The starting design is a nanobody (VHH) modelled against homogentisate 1,2-dioxygenase from Sphingomonadales, where it lies across a patch of strands and loops, mainly through CDR2 and CDR3. All structures here are computed, and whether a mutation strengthens, weakens or maintains binding is likewise decided by calculation, not measurement. Residues are numbered sequentially along each chain, not by an antibody scheme.

Target sequence: MLLTALALTIAVPQCRTYDVRLPAPLAGWTRTAGALDTGGAVTLHAGRDGALSTTVRIRKAGTYGIALSEPGWIDLAPARGKALESVAHGHGPECTTIRKIVRYKLRPGTYRVTVNKLKATRARLMLVRY

Starting design: EVQLVESGGGVVQPGGSLRLSCAASGFTLSNWWMYWYRQAAGIERELIARIYSSGTTDYVDSVKGRFTISRDNSENTMYLQMNSLRAEDTGLYYCAKDDLDPKGRDEEIWGQGTLVTVSS

Co-folded model of the target and the binder:
Amino acid sequence: MLLTALALTIAVPQCRTYDVRLPAPLAGWTRTAGALDTGGAVTLHAGRDGALSTTVRIRKAGTYGIALSEPGWIDLAPARGKALESVAHGHGPECTTIRKIVRYKLRPGTYRVTVNKLKATRARLMLVRY
Amino acid sequence: EVQLVESGGGVVQPGGSLRLSCAASGFTLSNWWMYWYRQAAGIERELIARIYSSGTTDYVDSVKGRFTISRDNSENTMYLQMNSLRAEDTGLYYCAKDDLDPKGRDEEIWGQGTLVTVSS
């Protein structure tokens, strides 16, 4: 019996659907919002310099994420002060339109979120509460 | 130092095939999400294919079924097999490494790219 070397063909998985079965903190990603908040994702437009900005109100102290749909540089700063250091960062789940999530430990207050170096003309953002 | 070097572009007739390569150095390719982008004249650079660190792949609709992203971890190289090429596939093709830095530099290394021309 001639044994042809059947290369072990590992089926290469391919995304067939996107943004389904999101973890609970991310469930709002598929909902449209008018502002950056936990209940849905807002779409913001970048200027010609590849930048966008918005504000977000934090009502309770805790760990929060900024989820972003595009490559870009995320900074989060209180109304007065320098950009905060993140406490963690990572990708969104595979087969989602969430490119990254950057986490911060926040006290109540109003914060400025900026995204720079965007290659796209717009991006979706969502506030995530952990 | 992280580097990505694209190669394999060329001139091909409609319906033809090309295989692009993305040789990585300075990091282990399989540990990172990796991307293929393309840019046609007068158009913004667009993401066309992605391979996650798990090996799962995804594609934009315009290339599904025609393009296949793959990697060879022993060669630290990613590939894009392009079949059934069309005139609208003409452009400069770039690979990119995802960046988990909080400052979000998701395409840290884009080489010069490799030019694909689909014309009769």

In CDR2, Thr57 pairs its backbone with target Pro13 and Cys15, while Tyr52 and Ser54 meet target Glu94. Trp33 of CDR1 rests on target His91. In CDR3, Leu100 covers target His89 to His91, and Asp98 and Asp106 form salt bridges with target Arg99 and Lys100, respectively. Each mutant is built on, and compared with, the best design so far, called the incumbent.

Trp33Tyr/Asp98Leu/Asp99Leu decreases predicted affinity sharply. In the incumbent, Trp33 and Asp98 both contact target His91, Asp98 pairs with target Arg99, and Asp99 only grazes target Lys100. The mutant cannot be placed reliably. Removing acids beside a basic patch is a plausible cause, although the mutations are not tested separately here.

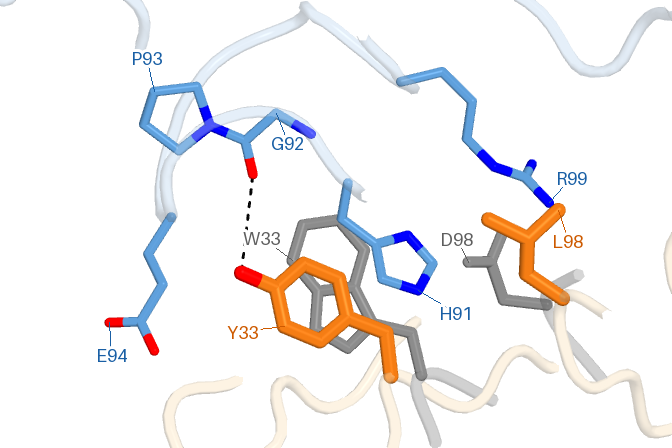
Trp33Tyr and Asp98Leu near target His91 and Arg99, with old side chains gray, new ones orange and target residues blue. Each close-up shows one of several predicted models, with close polar atoms joined by dashes; the text follows the consensus of the predictions, so the two can differ.

Glu107Ile is expected to be a much weaker binder. Glu107 in CDR3 has no persistent target contact, yet its replacement leaves the binding mode uncertain. The contacts do not explain this result.

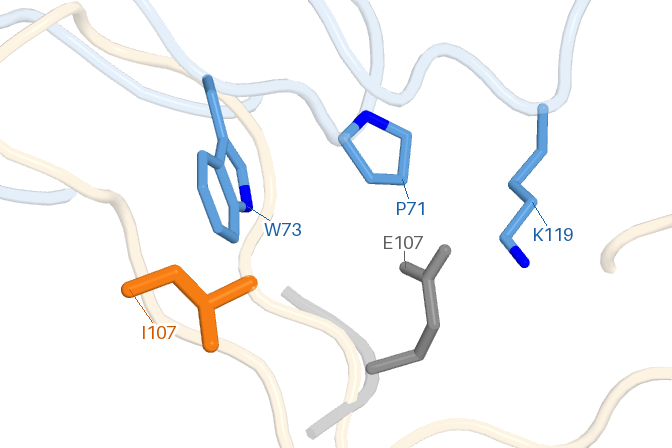
Glu107Ile, overlaid on the incumbent's pose, near target Pro71, Trp73 and Lys119.

With Tyr52Arg, predicted affinity falls steeply. The CDR2 tyrosine lies against target Cys15, Glu94 and Cys95 and hydrogen-bonds to the Cys95 backbone. Arginine could in principle pair with the glutamate, but no dependable complex emerges, suggesting that this loop surface suits a flat ring better than a flexible cation.

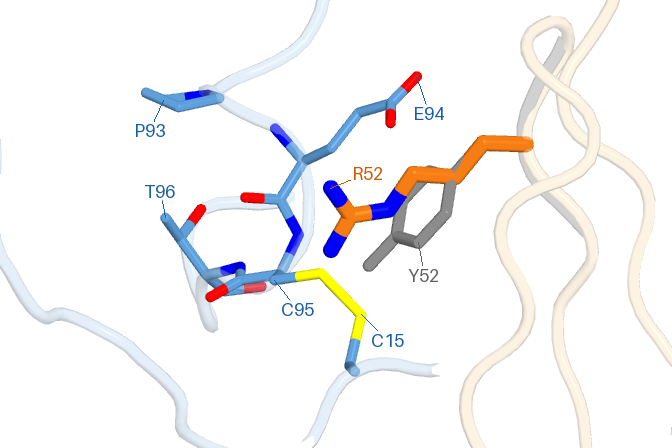
Tyr52Arg, overlaid on the incumbent's pose, near target Cys15, Glu94 and Cys95.

Arg50Tyr/Asp106Trp also brings a large decrease in predicted affinity. It removes a CDR2 positive charge from beside target Arg99, which might help, but also removes the CDR3 salt bridge to target Lys100, and the mutant has no well-defined placement. The lost acid or the added bulk may outweigh any relief of repulsion.

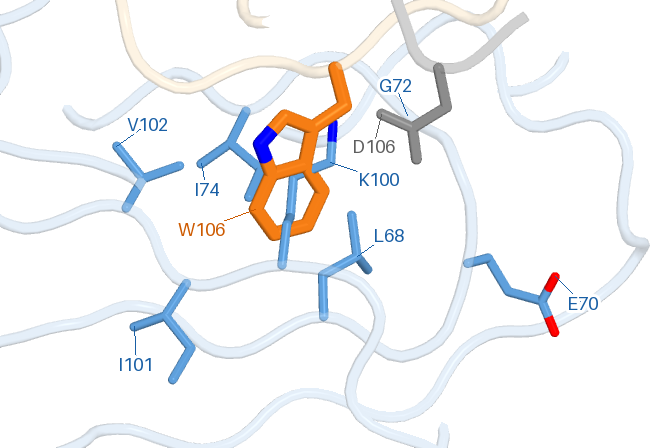
Asp106Trp, overlaid on the incumbent's pose, near target Gly72, Lys100 and Val102.

Ser54Tyr gives a far weaker predicted binder. The small CDR2 serine hydrogen-bonds to target Glu94, whereas the tyrosine mutant finds no convincing fit. Tyrosine keeps a hydroxyl but probably carries it too far out to preserve that bond.

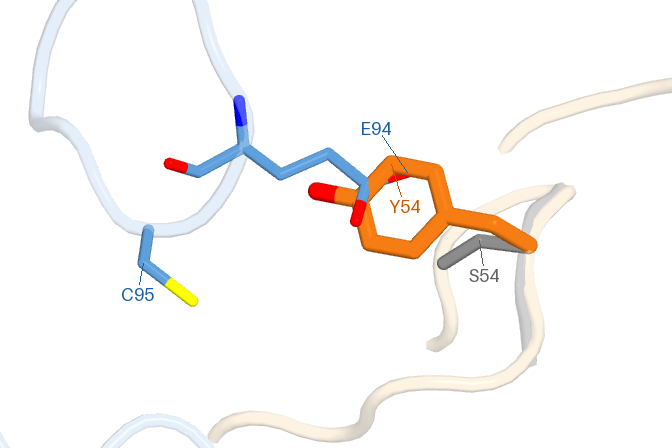
Ser54Tyr, overlaid on the incumbent's pose, beside target Glu94 and Cys95.

Asp58Glu greatly decreases predicted affinity. Asp58 in CDR2 sits against target Cys15 and Tyr18, and with glutamate the complex is no longer modelled with confidence. Because the charge is unchanged, the likely problem is an extra methylene where space is limited.

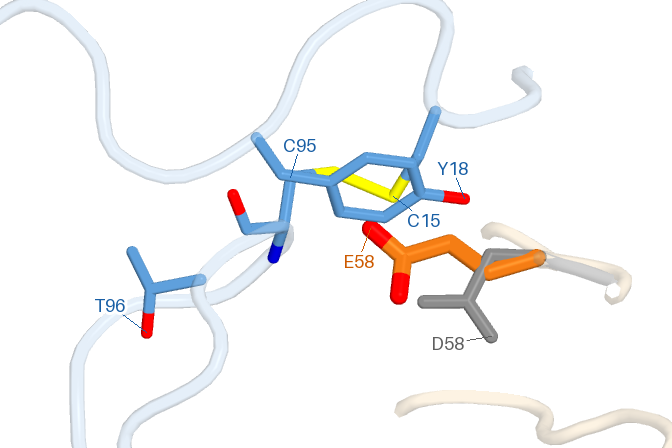
Asp58Glu, overlaid on the incumbent's pose, beside target Cys15 and Tyr18.

Trp33Tyr/Lys103Ser leaves predicted affinity about the same and is not kept. Tyr33 rests on target His91 as tryptophan does. In CDR3, Ser103 gives up a marginal contact with target Ile74, and the Leu100 backbone loses its hydrogen bond to target His89. The apparent tolerance of Tyr33 points to the aspartate replacements as the trouble in Trp33Tyr/Asp98Leu/Asp99Leu.

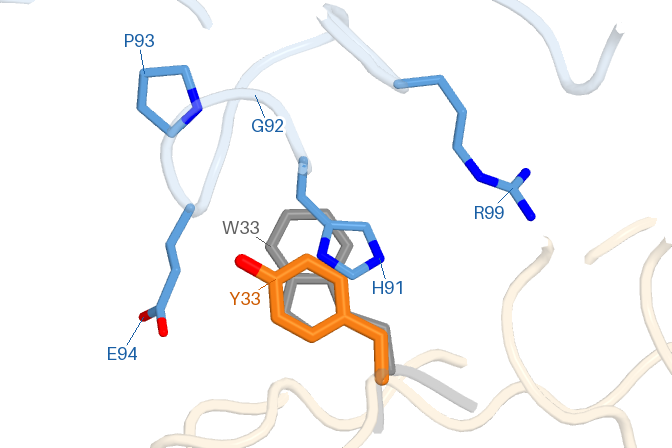
Trp33Tyr near target His91, Glu94 and Arg99.

For Tyr35Trp/Arg50Tyr/Asp106Ile, predicted affinity drops heavily. In the incumbent, Tyr35 of CDR1 hydrogen-bonds to target Arg99, binder Arg50 lies near that same arginine, and Asp106 pairs with target Lys100. The mutant's contacts cannot be assigned reliably. As in Arg50Tyr/Asp106Trp, positions 50 and 106 change together, so neither can be blamed alone.

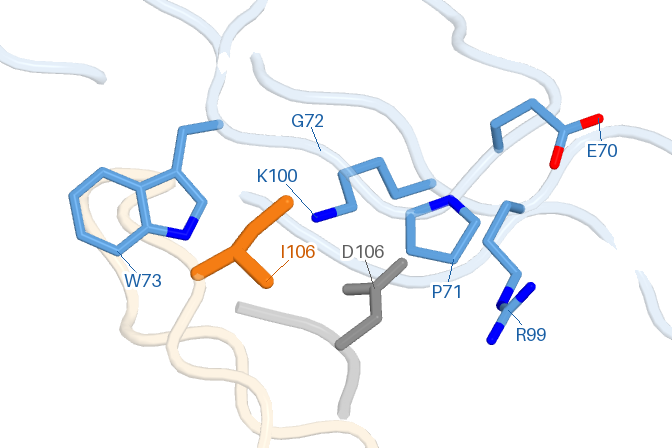
Asp106Ile, overlaid on the incumbent's pose, near target Trp73, Arg99 and Lys100.

Thr56Val/Pro102Ser increases predicted affinity and becomes the incumbent. Val56 in CDR2 keeps threonine's contacts with target Pro13 and Gln14, while Ser102 in CDR3 only brushes target Ser86 and His89, where proline lay against the histidine. Elsewhere, Thr57 gains contact with target Val12 and Asp106 gains a hydrogen bond to the target Gly72 backbone. Hydrogen bonds from Tyr37 to target Arg99 and from the Leu100 backbone to target His89 are lost. Valine may better match the nonpolar target proline, or serine may let CDR3 settle differently; the two effects are not separated.

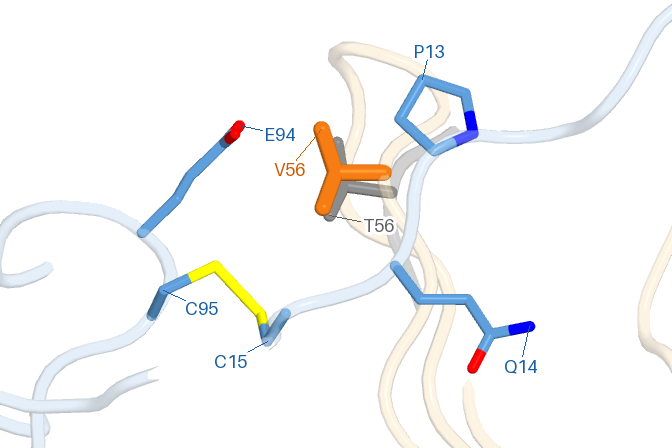
Thr56Val beside target Pro13, Gln14 and Cys15.

Thr57Asp/Asp106Ser/Glu108Ile is expected to bind far more weakly than this new incumbent. There, Thr57 runs along the target loop from Val12 to Cys15. Asp106 bridges to target Arg99 and Lys100 and also engages target Pro71 to Trp73, while Glu108 just reaches Arg99. The mutant lacks a credible binding mode. Stripping acids from CDR3 is again a plausible cause, though the new charge in CDR2 may contribute.

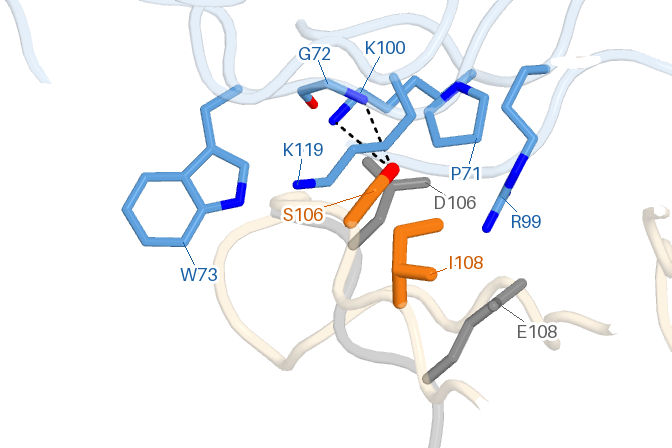
Asp106Ser and Glu108Ile near target Gly72, Trp73, Arg99 and Lys100.

Val56Tyr causes a large decrease in predicted affinity. Valine fits against target Pro13 and Gln14, but tyrosine leaves the nanobody's position unresolved. Since threonine and valine are both accommodated, the site appears to prefer a compact, branched side chain.

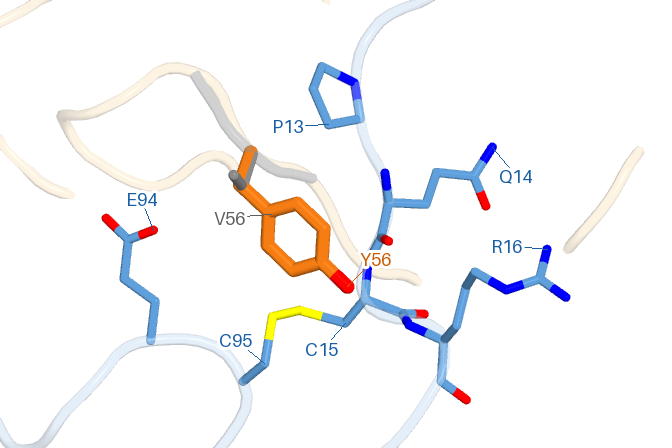
Val56Tyr, overlaid on the incumbent's pose, near target Pro13, Gln14 and Cys15.

Asp98Glu/Arg105Tyr is predicted to be a much weaker binder. In the incumbent's CDR3, Asp98 links target His91 and Arg99, and Arg105 lies on target Trp73 while pairing with target Asp75. No trustworthy complex is obtained for the mutant. A longer acid may miss the geometry of the former site, and tyrosine cannot supply the salt bridge at the latter; either could account for the loss.

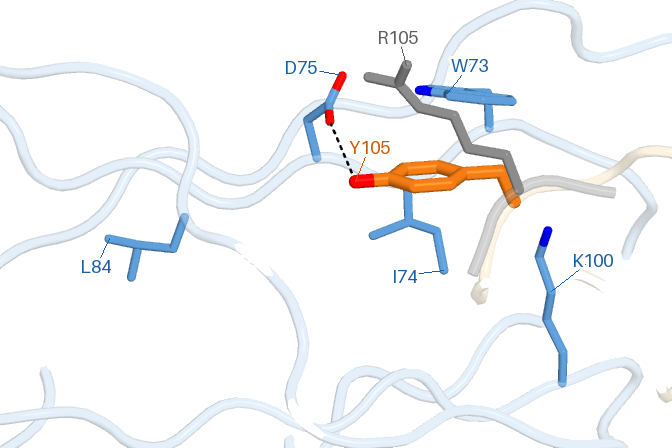
Arg105Tyr near target Trp73, Asp75 and Lys100.

With Asp58Ala, predicted affinity increases, and the mutation is carried forward. Alanine stays against target Cys15 and Tyr18, giving up the aspartate's hydrogen bond to Tyr18, which the backbone of binder Tyr59 now engages. Framework Glu44 gains hydrogen bonds to target Thr121, while Tyr52 and Thr57 lose their packing against target Cys15 and Val12, respectively. Together with Asp58Glu, this suggests a tight site where a small, neutral group fits without the cost of partly burying a charge.

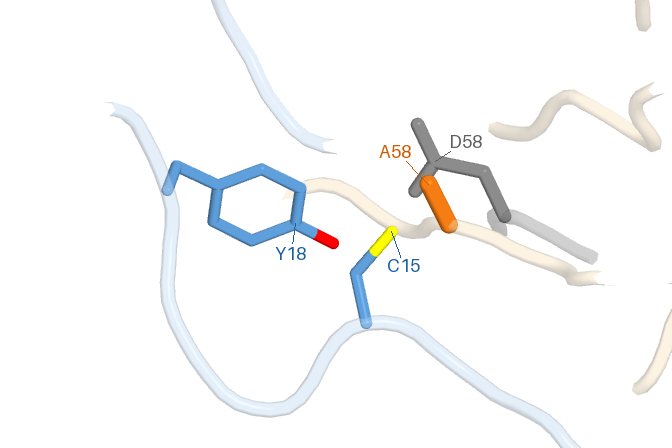
Asp58Ala beside target Cys15 and Tyr18.

Asn31Ser/Tyr35His/Asp99Asn has little effect on predicted affinity, so the incumbent stands. Binder positions 31 and 99 make no lasting target contact before or after. His35 only skims target Arg99, where tyrosine packed and hydrogen-bonded, and Tyr52 loses its packing against target Cys95. The Tyr35 hydrogen bond and the Asp99 charge therefore seem dispensable in this setting.

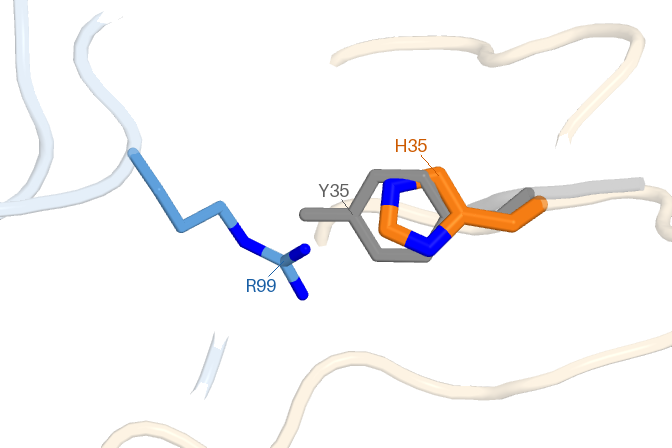
Tyr35His beside target Arg99.

Lys103Ser alone leaves predicted affinity essentially unchanged and is not adopted. Either side chain makes only glancing contact with target Ser86 and His89, consistent with a peripheral position in CDR3. A new hydrogen bond from the binder's Ser102 backbone to target His89 brings no evident benefit.

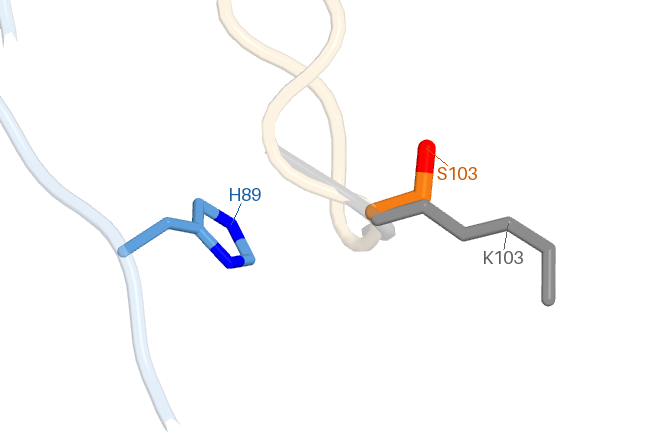
Lys103Ser near target His89.

Leu29Ile/Trp32Tyr/Tyr35His is expected to be a stronger binder and replaces the incumbent. All of these mutations lie in CDR1. Positions 29 and 32 have no stable target contact in either design, and His35 again keeps only a light touch on target Arg99. Glu44 loses its hydrogen bonds to target Thr121, and Asp98 its packing against target His91, so the contacts do not account for the gain. Because Tyr35His also occurs in a neutral mutant, an effect of positions 29 and 32 on loop shape is possible, but untested.

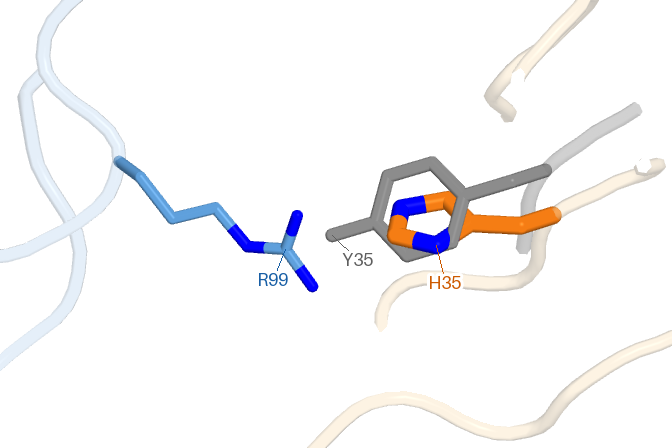
Tyr35His, in the Leu29Ile/Trp32Tyr/Tyr35His mutant, beside target Arg99.

The best design overall carries Leu29Ile/Trp32Tyr/Tyr35His/Thr56Val/Asp58Ala/Pro102Ser. Its interface is modelled with confidence, and its predicted affinity is far higher than that of the starting design.

Final design: EVQLVESGGGVVQPGGSLRLSCAASGFTISNYWMHWYRQAAGIERELIARIYSSGVTAYVDSVKGRFTISRDNSENTMYLQMNSLRAEDTGLYYCAKDDLDSKGRDEEIWGQGTLVTVSS

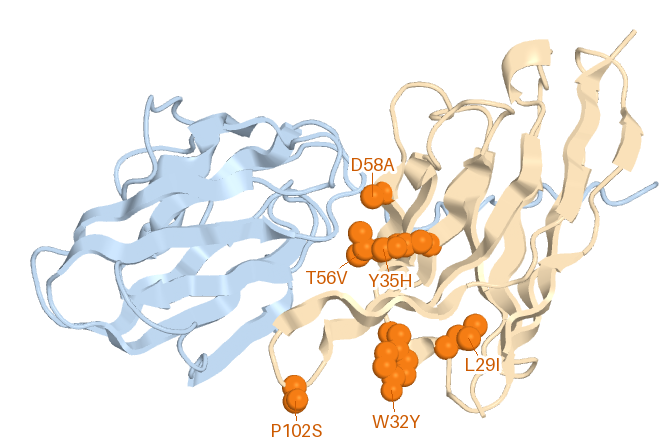
The whole final complex, with the target pale blue, the binder pale orange and side chains that differ from the start as orange spheres.

Against this target, the predictions favor a close-fitting CDR2 on the loops around target Cys15 and Cys95. In the binder, that means an aromatic ring at 52, a small hydrogen-bond donor at 54 for target Glu94, a compact branched residue at 56, preserved backbone pairing at 57 and a small neutral residue at 58 against target Tyr18. They also favor an acidic CDR3 facing target Arg99 and Lys100, supplied in the final model by Asp98, Asp106 and Glu108. Around these, binder Arg105 meets target Trp73 and Asp75, while Leu100 and an aromatic residue at 33 cover target His91. Binder positions 31, 99 and 103 appear tolerant of the polar replacements tried, and 35 accepts histidine.

The predictions disfavor larger side chains at binder positions 54, 56 and 58, arginine at 52, and isoleucine in place of Glu107, despite its lack of a steady contact. Asp98 and Asp106 are best retained: every mutant that replaces either is expected to bind far more weakly, although each also carries other mutations.